# Reworking a minibinder along the strands of a zinc-binding dehydrogenase

A lone phenylalanine marks one side of this binding site, on a zinc-binding dehydrogenase from Actinomycetes. On the other side runs a strand rich in valine and isoleucine, at the end of the target sequence.

Target sequence: MLDQLSLTPGATILVNGVGGGVGLAVARLAVARELRVIGTGSTAKREHAEAIGVRFVDYTAENVTAAARAMVPDGFDGIVDLAGGSSLRSVAPLAQDPRNVISVGDISVSDLGGRFVERRTDRESLERSARLALDGLLAPVITAVHPLSGAPAALATVENGHTAGKVVIKVT

Starting 77-residue minibinder: DYANMPVEIIFAVDSGEIYELFVRPGESRSVTMKSGRVLEAEVRVNAERHVNEIRARHFDINGNLLEEGEFDLPIPQ

Folding the sequences together gives this model.
């Protein structure tokens, strides 16, 4: 499979469950990369999410699917799900491409055509999980997914000098 | 010096699972999938070509090799 998942500045993503640690980290990274971020959460989470630049949908006050569709009628370029369960299943159809749905913590996303990221519990791991999820959506032309046998993976970006680069390898 | 830093290796499985390893040159690291199958990555520096050579392997639960691949990752300047 050689279709590349590439988001450009101005692309719109949904962060489903933006109020938690991983969700806020994803949102911060996405805003810093000039993405338009819509996030879902409970009422108590609105102020913090909006302060970092998220357009917030309160799932206790409105129908998330209807509100998100009204904001982004053409569908989302990517979805990062932190809520799982029925919430994930409700928002996943809002993605333009099911392969651009990534769930942190709910492996059933694979039944929807999306991708699973294992949740980690310590703070550094939460930020790494967020970066992994967002980079999975941004999986650039330089990290085109290839079968384990054959073609070399492209170099991802080197960030902050902590790694010598990133390789994404597709496993069949 | 980037030549001594770990490579971030992300396995994207067809099931939708994603696994992350940080592997230093000269090391081999692995992760066990939920199925019990094992994904492994090994990194070696090729200084002449200025790349990290990466070998990835996928094993079944009995340790039999299912597939493997080799990739070059340019070392940043």
């Amino acid at each position: 499979m050689l279709d590349q998942l590439s988001l450009t500045p101005g692309a719109t993503i949904l962060v489903n469950g933006v109020g938690g640690g991983v969700g806020l980290a994803v949102a911060r990274l996405a805003v810093a990369r000039e993405l338009r971020v819509i996030g879902t959460g409970s009422t108590a989470k609105r102020e913090h999410a909006e302060a970092i630049g998220v357009r917030f949908v309160d799932y206790t006050a409105e129908n998330v699917t209807a509100a998100a569709r009204a904001m982004v009628p053409d569908g989302f370029d990517g979805i990062v799900d932190l809520a799982g369960g029925s919430s994930l299943r409700s928002v996943a159809p809002l993605a333009q491409d099911p392969r651009n749905v990534i769930s942190v913590g709910d492996i059933s996303v694979s039944d929807l055509g999306g991708r699973f990221v294992e949740r980690r519990t310590d703070r550094e791991s939460l930020e790494r999980s967020a970066r992994l999820a967002l980079d999975g959506l941004l999986a650039p032309v330089i990290t085109a997914v290839h079968p384990l046998s054959g073609a070399p993976a492209a170099l991802a970006t080197v960030e902050n000098g902590h790694t010598a680069g990133k390789v994404v390898i597709k496993v069949t | 010096d980037y030549a001594n830093m770990p490579v971030e290796i992300i396995f994207a499985v067809d099931s939708g699972e994603i696994y992350e390893l940080f592997v230093r040159p000269g090391e081999s690291r692995s992760v066990t999938m939920k199925s019990g199958r094992v994904l492994e990555a090994e990194v070696r520096v090729n200084a002449e070509r200025h790349v990290n050579e990466i070998r990835a392997r996928h094993f079944d639960i009995n340790g039999n090799l299912l597939e493997e691949g080799e990739f070059d990752l340019p070392i940043p300047q």

All structures and binding changes here are computed, and none is measured.

In the starting model, binder strand 1 pairs with target residues G165 to V171 through the backbones of E8, I10, A12 and the adjoining loop residue D14. Binder strand 2 uses G16 and I18 to hydrogen-bond with the backbone of that target phenylalanine, F116. Each variant is made from, and compared with, the best design so far, which I call the working design.

## Variant 1: M5I and I10M

This pair is predicted to bind more loosely than the start. Binder M5 sits in a loop against target G161, T163 and A164, while I10, on strand 1, contacts target L132, K166 and V168. With both replaced, the model cannot place the binder reliably, so there are no new contacts to explain the loss. Neither replacement is kept.

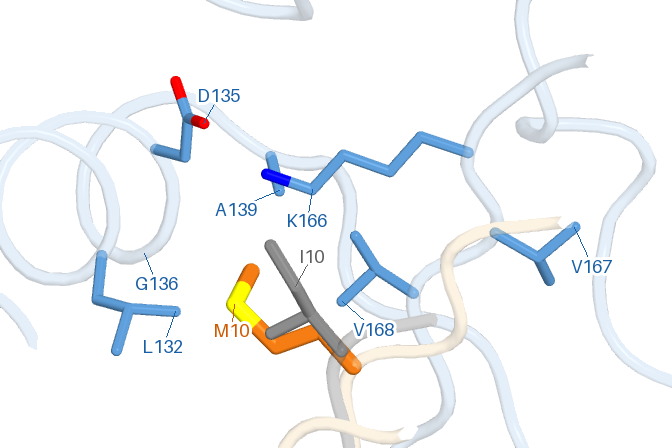
I10M is shown with the old side chain gray, the new one orange, and target residues including L132, K166 and V168 blue. In every panel, a dashed line is a polar contact in that particular model; the text follows the consensus of the predictions, so the two can differ.

## Variant 2: I10M

With I10M alone, predicted affinity stays about where it was. Methionine touches the same target residues, L132, K166 and V168, and preserves the backbone hydrogen bonds to V167 and I169. This spot seems to accept either a branched or a flexible hydrophobic side chain. The start remains the working design.

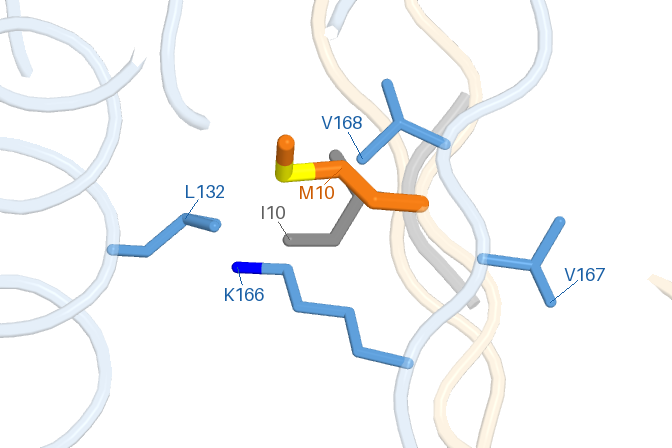
I10M appears beside target L132, K166, V167 and V168.

## Variant 3: F22D and E67F

Per the model, F22D with E67F probably impairs recognition of the target. Binder F22, on strand 2, originally rests on target T163, and E67, on strand 6, on target L148. One replacement trades a ring for a charge and the other does the reverse. No trustworthy complex emerges, so the blame cannot be divided, and both are discarded.

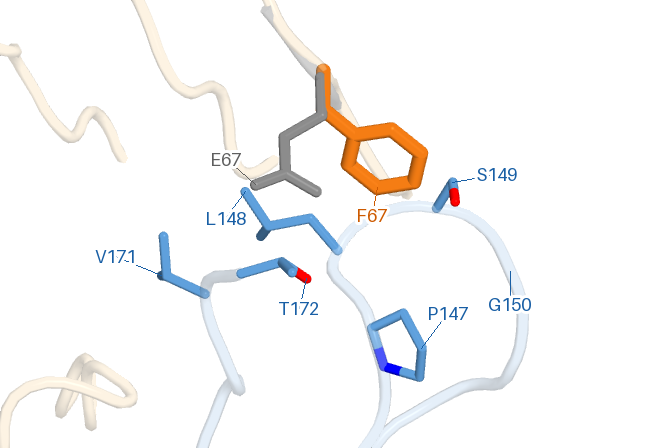
E67F is overlaid on the earlier pose near target L148, S149, V171 and T172.

## Variant 4: F22Q

Were the binder to take on F22Q, the expected result would be essentially no change in binding. Glutamine only grazes target T163, where phenylalanine lay against it. That suggests the ring contributes little in this design. The working design keeps F22.

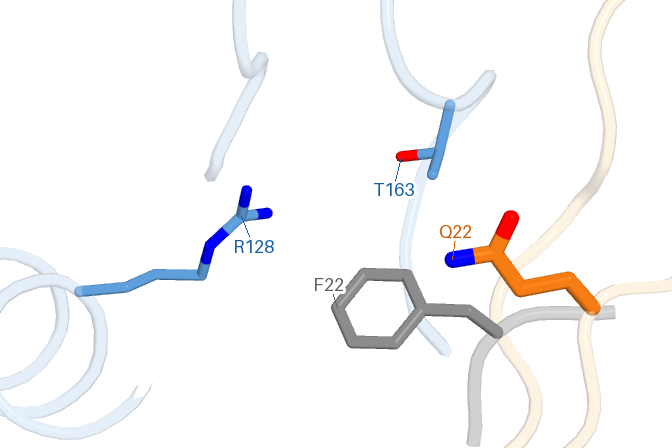
F22Q is drawn with target R128 and T163.

## Variant 5: I10M and A12L

Swapped into the working design, these replacements boost predicted binding. On strand 1, binder A12 offered backbone hydrogen bonds to target I169 and V171. Leucine retains them and also reaches target V168. Binder M10 adds a contact with target D135, and binder R37 and E67 gain hydrogen bonds to the backbone of target T172.

Since I10M alone was neutral, the gain probably depends on leucine covering more hydrophobic surface, though methionine may cooperate. Both replacements are carried forward.

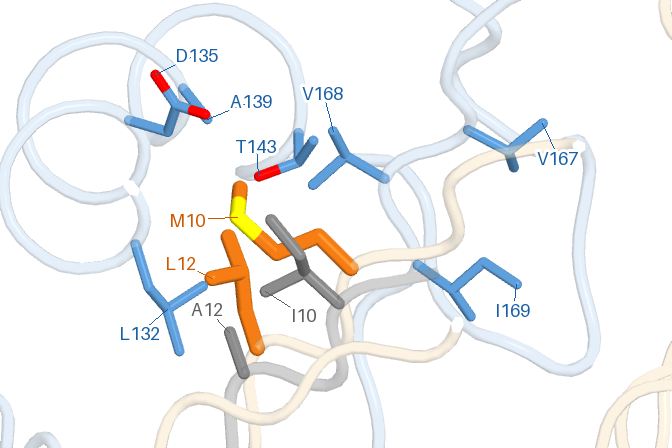
I10M and A12L are shown among target L132, D135, V168 and I169.

## Variant 6: A56K

The A56K variant brings no real gain or loss in the prediction. Alanine on binder strand 5 only brushes target L148 and I169, whereas the longer lysine lies against I169. Binder M5, I18 and F71 pick up contacts too, but E67 loses its hydrogen bond to the backbone of target T172. These changes may offset each other, and A56 stays.

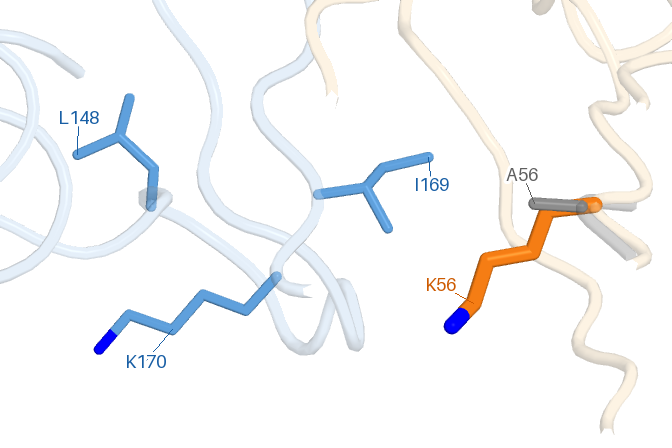
A56K appears with target L148, I169 and K170.

## Variant 7: E17D and E20D

This binder is modelled as looser than the working design. Both replacements shorten an acidic side chain on strand 2. D17 makes fuller contact with target F116 than E17 did, while D20 keeps target L132 but gives up R128. Losing that arginine contact could matter, but this variant cannot separate the replacements. The pair is dropped.

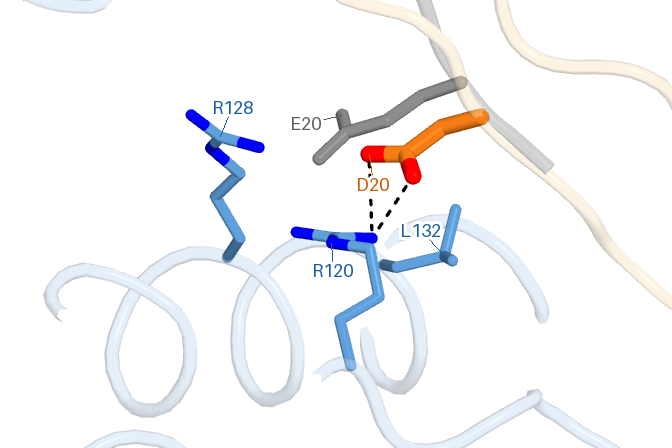
E20D is drawn beside target R120, R128 and L132.

## Variant 8: E20F

With E20F, computed affinity for the target decreases. Binder E20 lay against target R128 and L132, but phenylalanine leaves both and merely skims target R33. Binder M10 also loses target L132 and D135, and G16 loses its backbone bond to target F116. A bulky, uncharged ring seems a poor substitute for an acid beside arginine. E20 is retained.

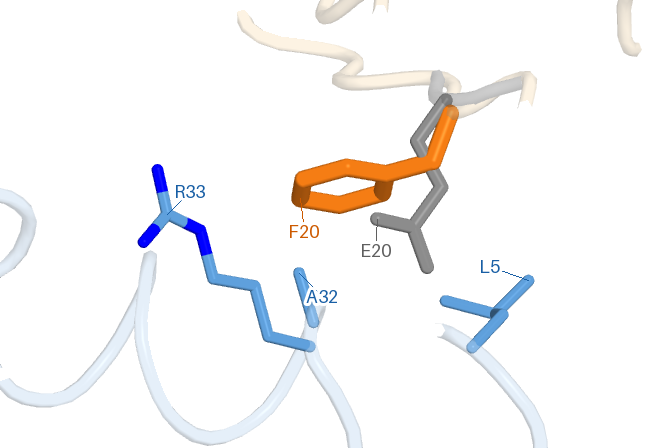
E20F is shown near target L5, A32 and R33, with the old binder overlaid on the new pose.

## Variant 9: E67I

According to the model, E67I severely impairs recognition. In the working design, binder E67 touches target L148 and hydrogen-bonds to both the backbone and side chain of target T172. Isoleucine has no polar group to make those bonds. That is a plausible cause, although the variant has no dependable pose in which to check it. E67 stays.

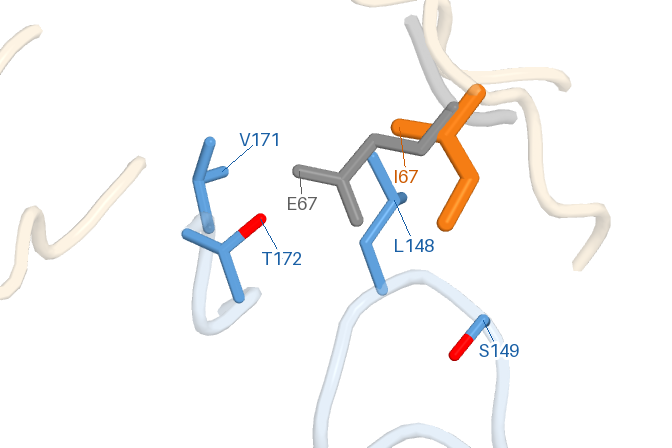
E67I is superimposed on the earlier pose beside target L148, S149, V171 and T172.

## Variant 10: M5I

Giving the binder M5I yields a predicted improvement in binding. In the loop before strand 1, isoleucine keeps target T163 and A164 and lets go of G161. Elsewhere, binder E8 meets target T163, I18 meets target R115, and E67 hydrogen-bonds to target S149. The shorter, branched side chain may seat the loop better.

M5I joins the working design. It fared worse alongside I10M in variant 1, and the only difference now is L12, so a replacement's value can depend on the rest of the sequence.

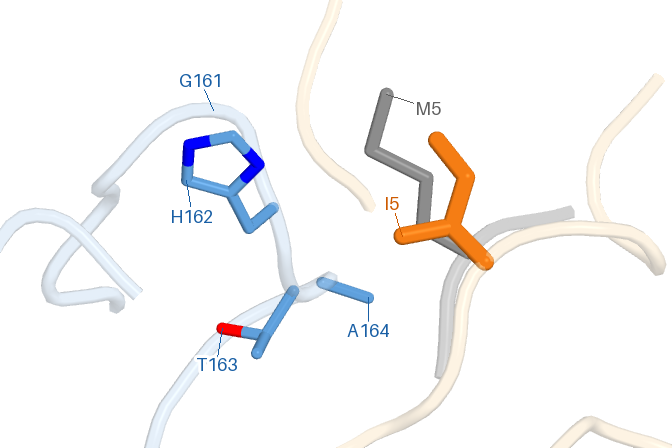
M5I is shown against target G161, H162, T163 and A164.

## Variant 11: D14F

Placed in the working design, D14F weakens predicted binding. Binder D14, in the loop between strands 1 and 2, forms a salt bridge with target K170. Phenylalanine preserves the backbone bond to target V171 and the contact with T172, but cannot pair with the lysine's charge. Binder E67 also loses its bond to target S149. The missing salt bridge is the likeliest explanation, and D14 stays.

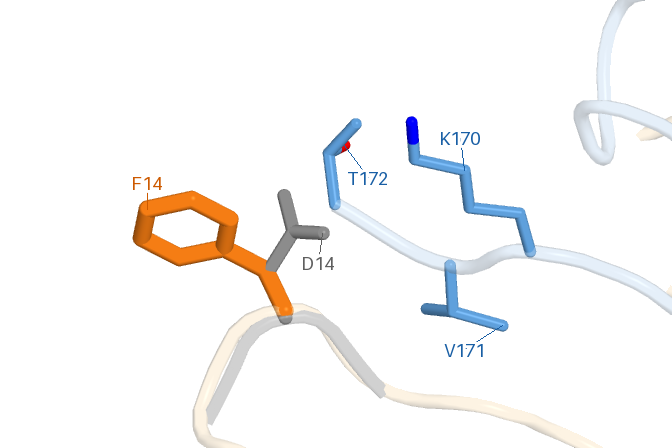
D14F appears beside target K170, V171 and T172.

## Variant 12: G16D

The G16D variant is one to drop, with far worse predicted binding. Binder G16, on strand 2, pairs with the backbone of target F116. Glycine fits tight spaces and allows backbone angles that other residues resist, so aspartate may crowd or distort this junction. The model finds no convincing placement for the variant, leaving that an inference.

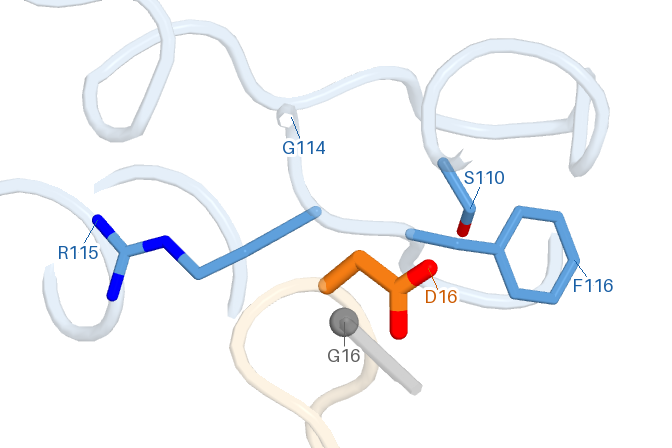
G16D is overlaid on the earlier pose with target S110, G114, R115 and F116.

## Variant 13: L12V and E20D

This binder is predicted to be far looser than the working design. Binder V12 keeps its backbone bonds but loses leucine's contacts with target V145 and V168. The pose shifts, and binder D20 forms a salt bridge with target R115, where E20 had paired with R128 and R131. Binder S15 also loses its hydrogen bond to target S110. Valine may be too short to anchor strand 1, but either replacement could be involved on this evidence. The pair is rejected.

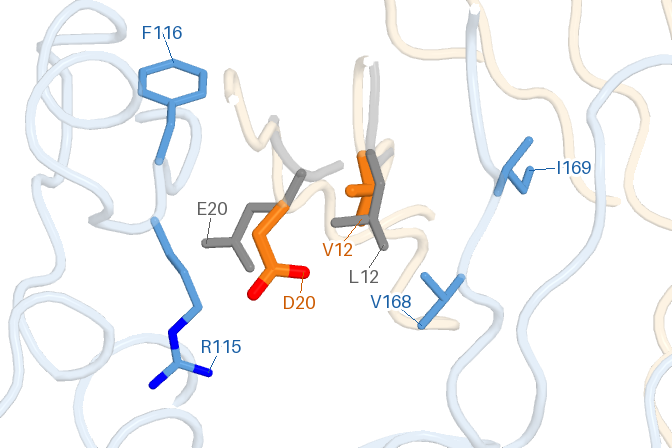
L12V and E20D are shown with target R115, F116, V168 and I169, with the old binder overlaid on the new pose.

## Variant 14: P76A

With P76A, affinity is expected to fall. Proline in the binder's tail rests on target E159 and A164, while alanine makes no lasting contact. The salt bridge from binder D14 to target K170 disappears too, as do hydrogen bonds from binder E67 and E70 to target S149 and A153, respectively. The ring probably supplies both contact surface and stiffness. P76 is kept.

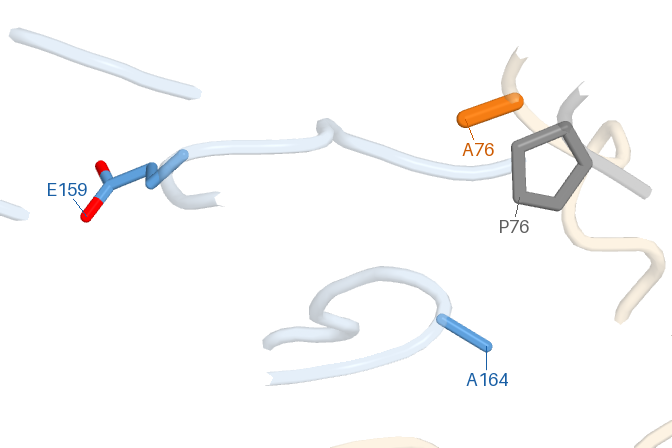
P76A is drawn with target E159 and A164.

## Variant 15: E17P

The model indicates that E17P badly damages recognition. Binder E17 contacts target I107 and F116, and proline retains only F116. Next door, binder G16 and S15 lose their hydrogen bonds to target F116 and S110, and binder V13 comes off target V171. Proline lacks an amide hydrogen and restricts the backbone, so it likely distorts strand 2. E17 stays.

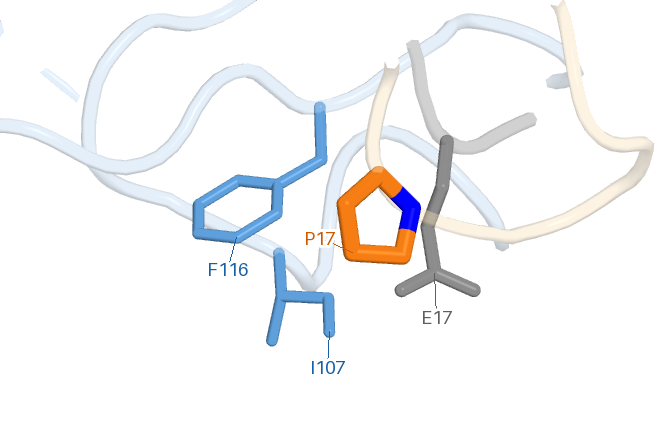
E17P appears next to target I107 and F116.

## Variant 16: I9R

Were the binder to adopt I9R, the predicted result would be a large loss of binding. Binder I9 has only glancing contact with target V167 and I169, yet it lies within the paired stretch of strand 1. A long, charged arginine may disturb that hydrophobic neighborhood or the binder's own fold. Without a reliable pose, the contacts cannot settle which. I9 is retained.

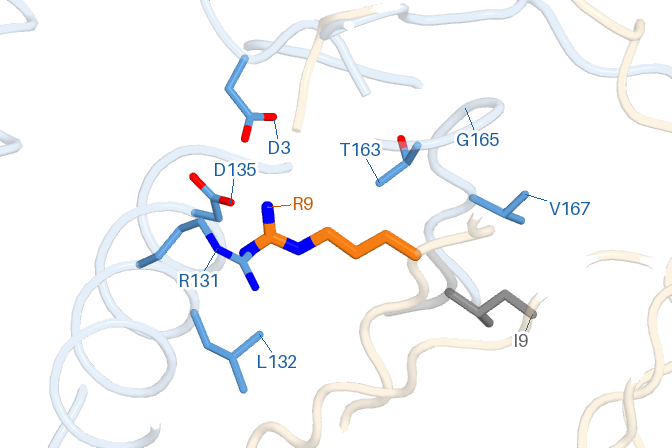
I9R is superimposed on the earlier pose near target L132, D135, G165 and V167.

## Variant 17: L12G and D14Q

Introduced together, L12G and D14Q sharply reduce modelled binding. Glycine removes the binder side chain that reached target V145 and V168, and it is a poor strand former. Glutamine removes the charge that paired with target K170. Either could hurt, and the complex is too uncertain to show new contacts. Neither is carried forward.

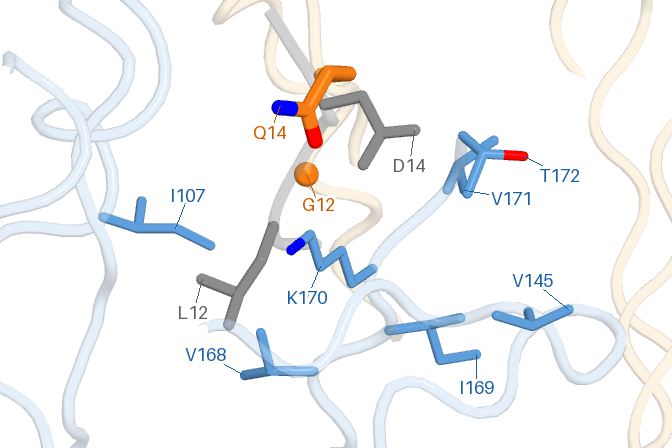
L12G and D14Q are overlaid on the earlier pose among target V145, V168, K170 and V171.

## Variant 18: E20D

The E20D variant is a keeper, predicted to bind better. Binder D20 preserves the contact with target L132 and the salt bridge with R128, and gains a backbone hydrogen bond with R128. It gives up the salt bridge to target R131, while binder S15 and E67 lose their bonds to target S110 and S149. The shorter acid may fit R128 more closely in this background.

This also implicates L12V in variant 13, which differs only by that replacement. Variant 7 stays ambiguous, because it carried E17D and lacked M5I.

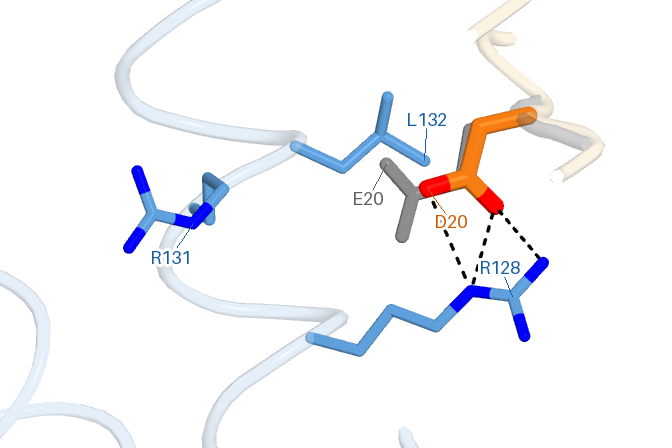
E20D is shown with target R128, R131 and L132.

## What this target wants from a binder

The best design overall is variant 18, which carries M5I, I10M, A12L and E20D and is predicted to bind far better than the start.

Final sequence: DYANIPVEIMFLVDSGEIYDLFVRPGESRSVTMKSGRVLEAEVRVNAERHVNEIRARHFDINGNLLEEGEFDLPIPQ

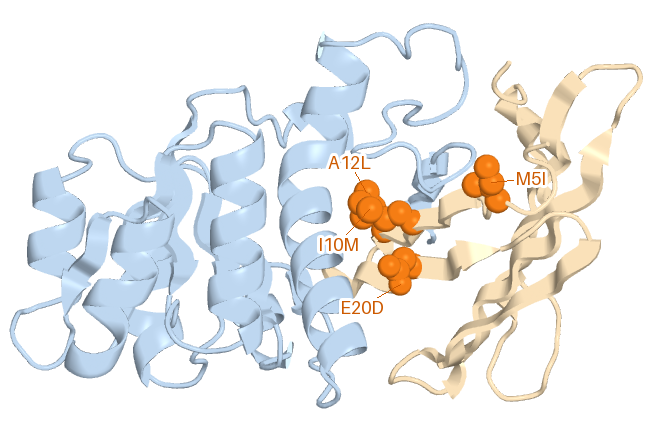
The final complex shows the target in pale blue and the binder in pale orange, with side chains that differ from the start as orange spheres.

The predictions favor backbone pairing on both sides of the site: binder positions 8 to 14 along target G165 to V171, and binder G16 and I18 against target F116. Hydrophobic side chains back this up, especially leucine at binder position 12, which reaches target V168. Binder position 10 accepts isoleucine or methionine, and isoleucine is favored at 5 once M10 and L12 are present.

Around that core, the model prefers acids with specific partners: binder D14 for target K170, D20 for target R128, and E67 for target T172. It also favors keeping binder P76 against target A164. Binder positions 22 and 56 look more forgiving, tolerating glutamine and lysine respectively.

The predictions argue against making those acids hydrophobic, shrinking binder L12, putting a charge at I9 or G16, or placing proline at 17 in the middle of the strand pairing.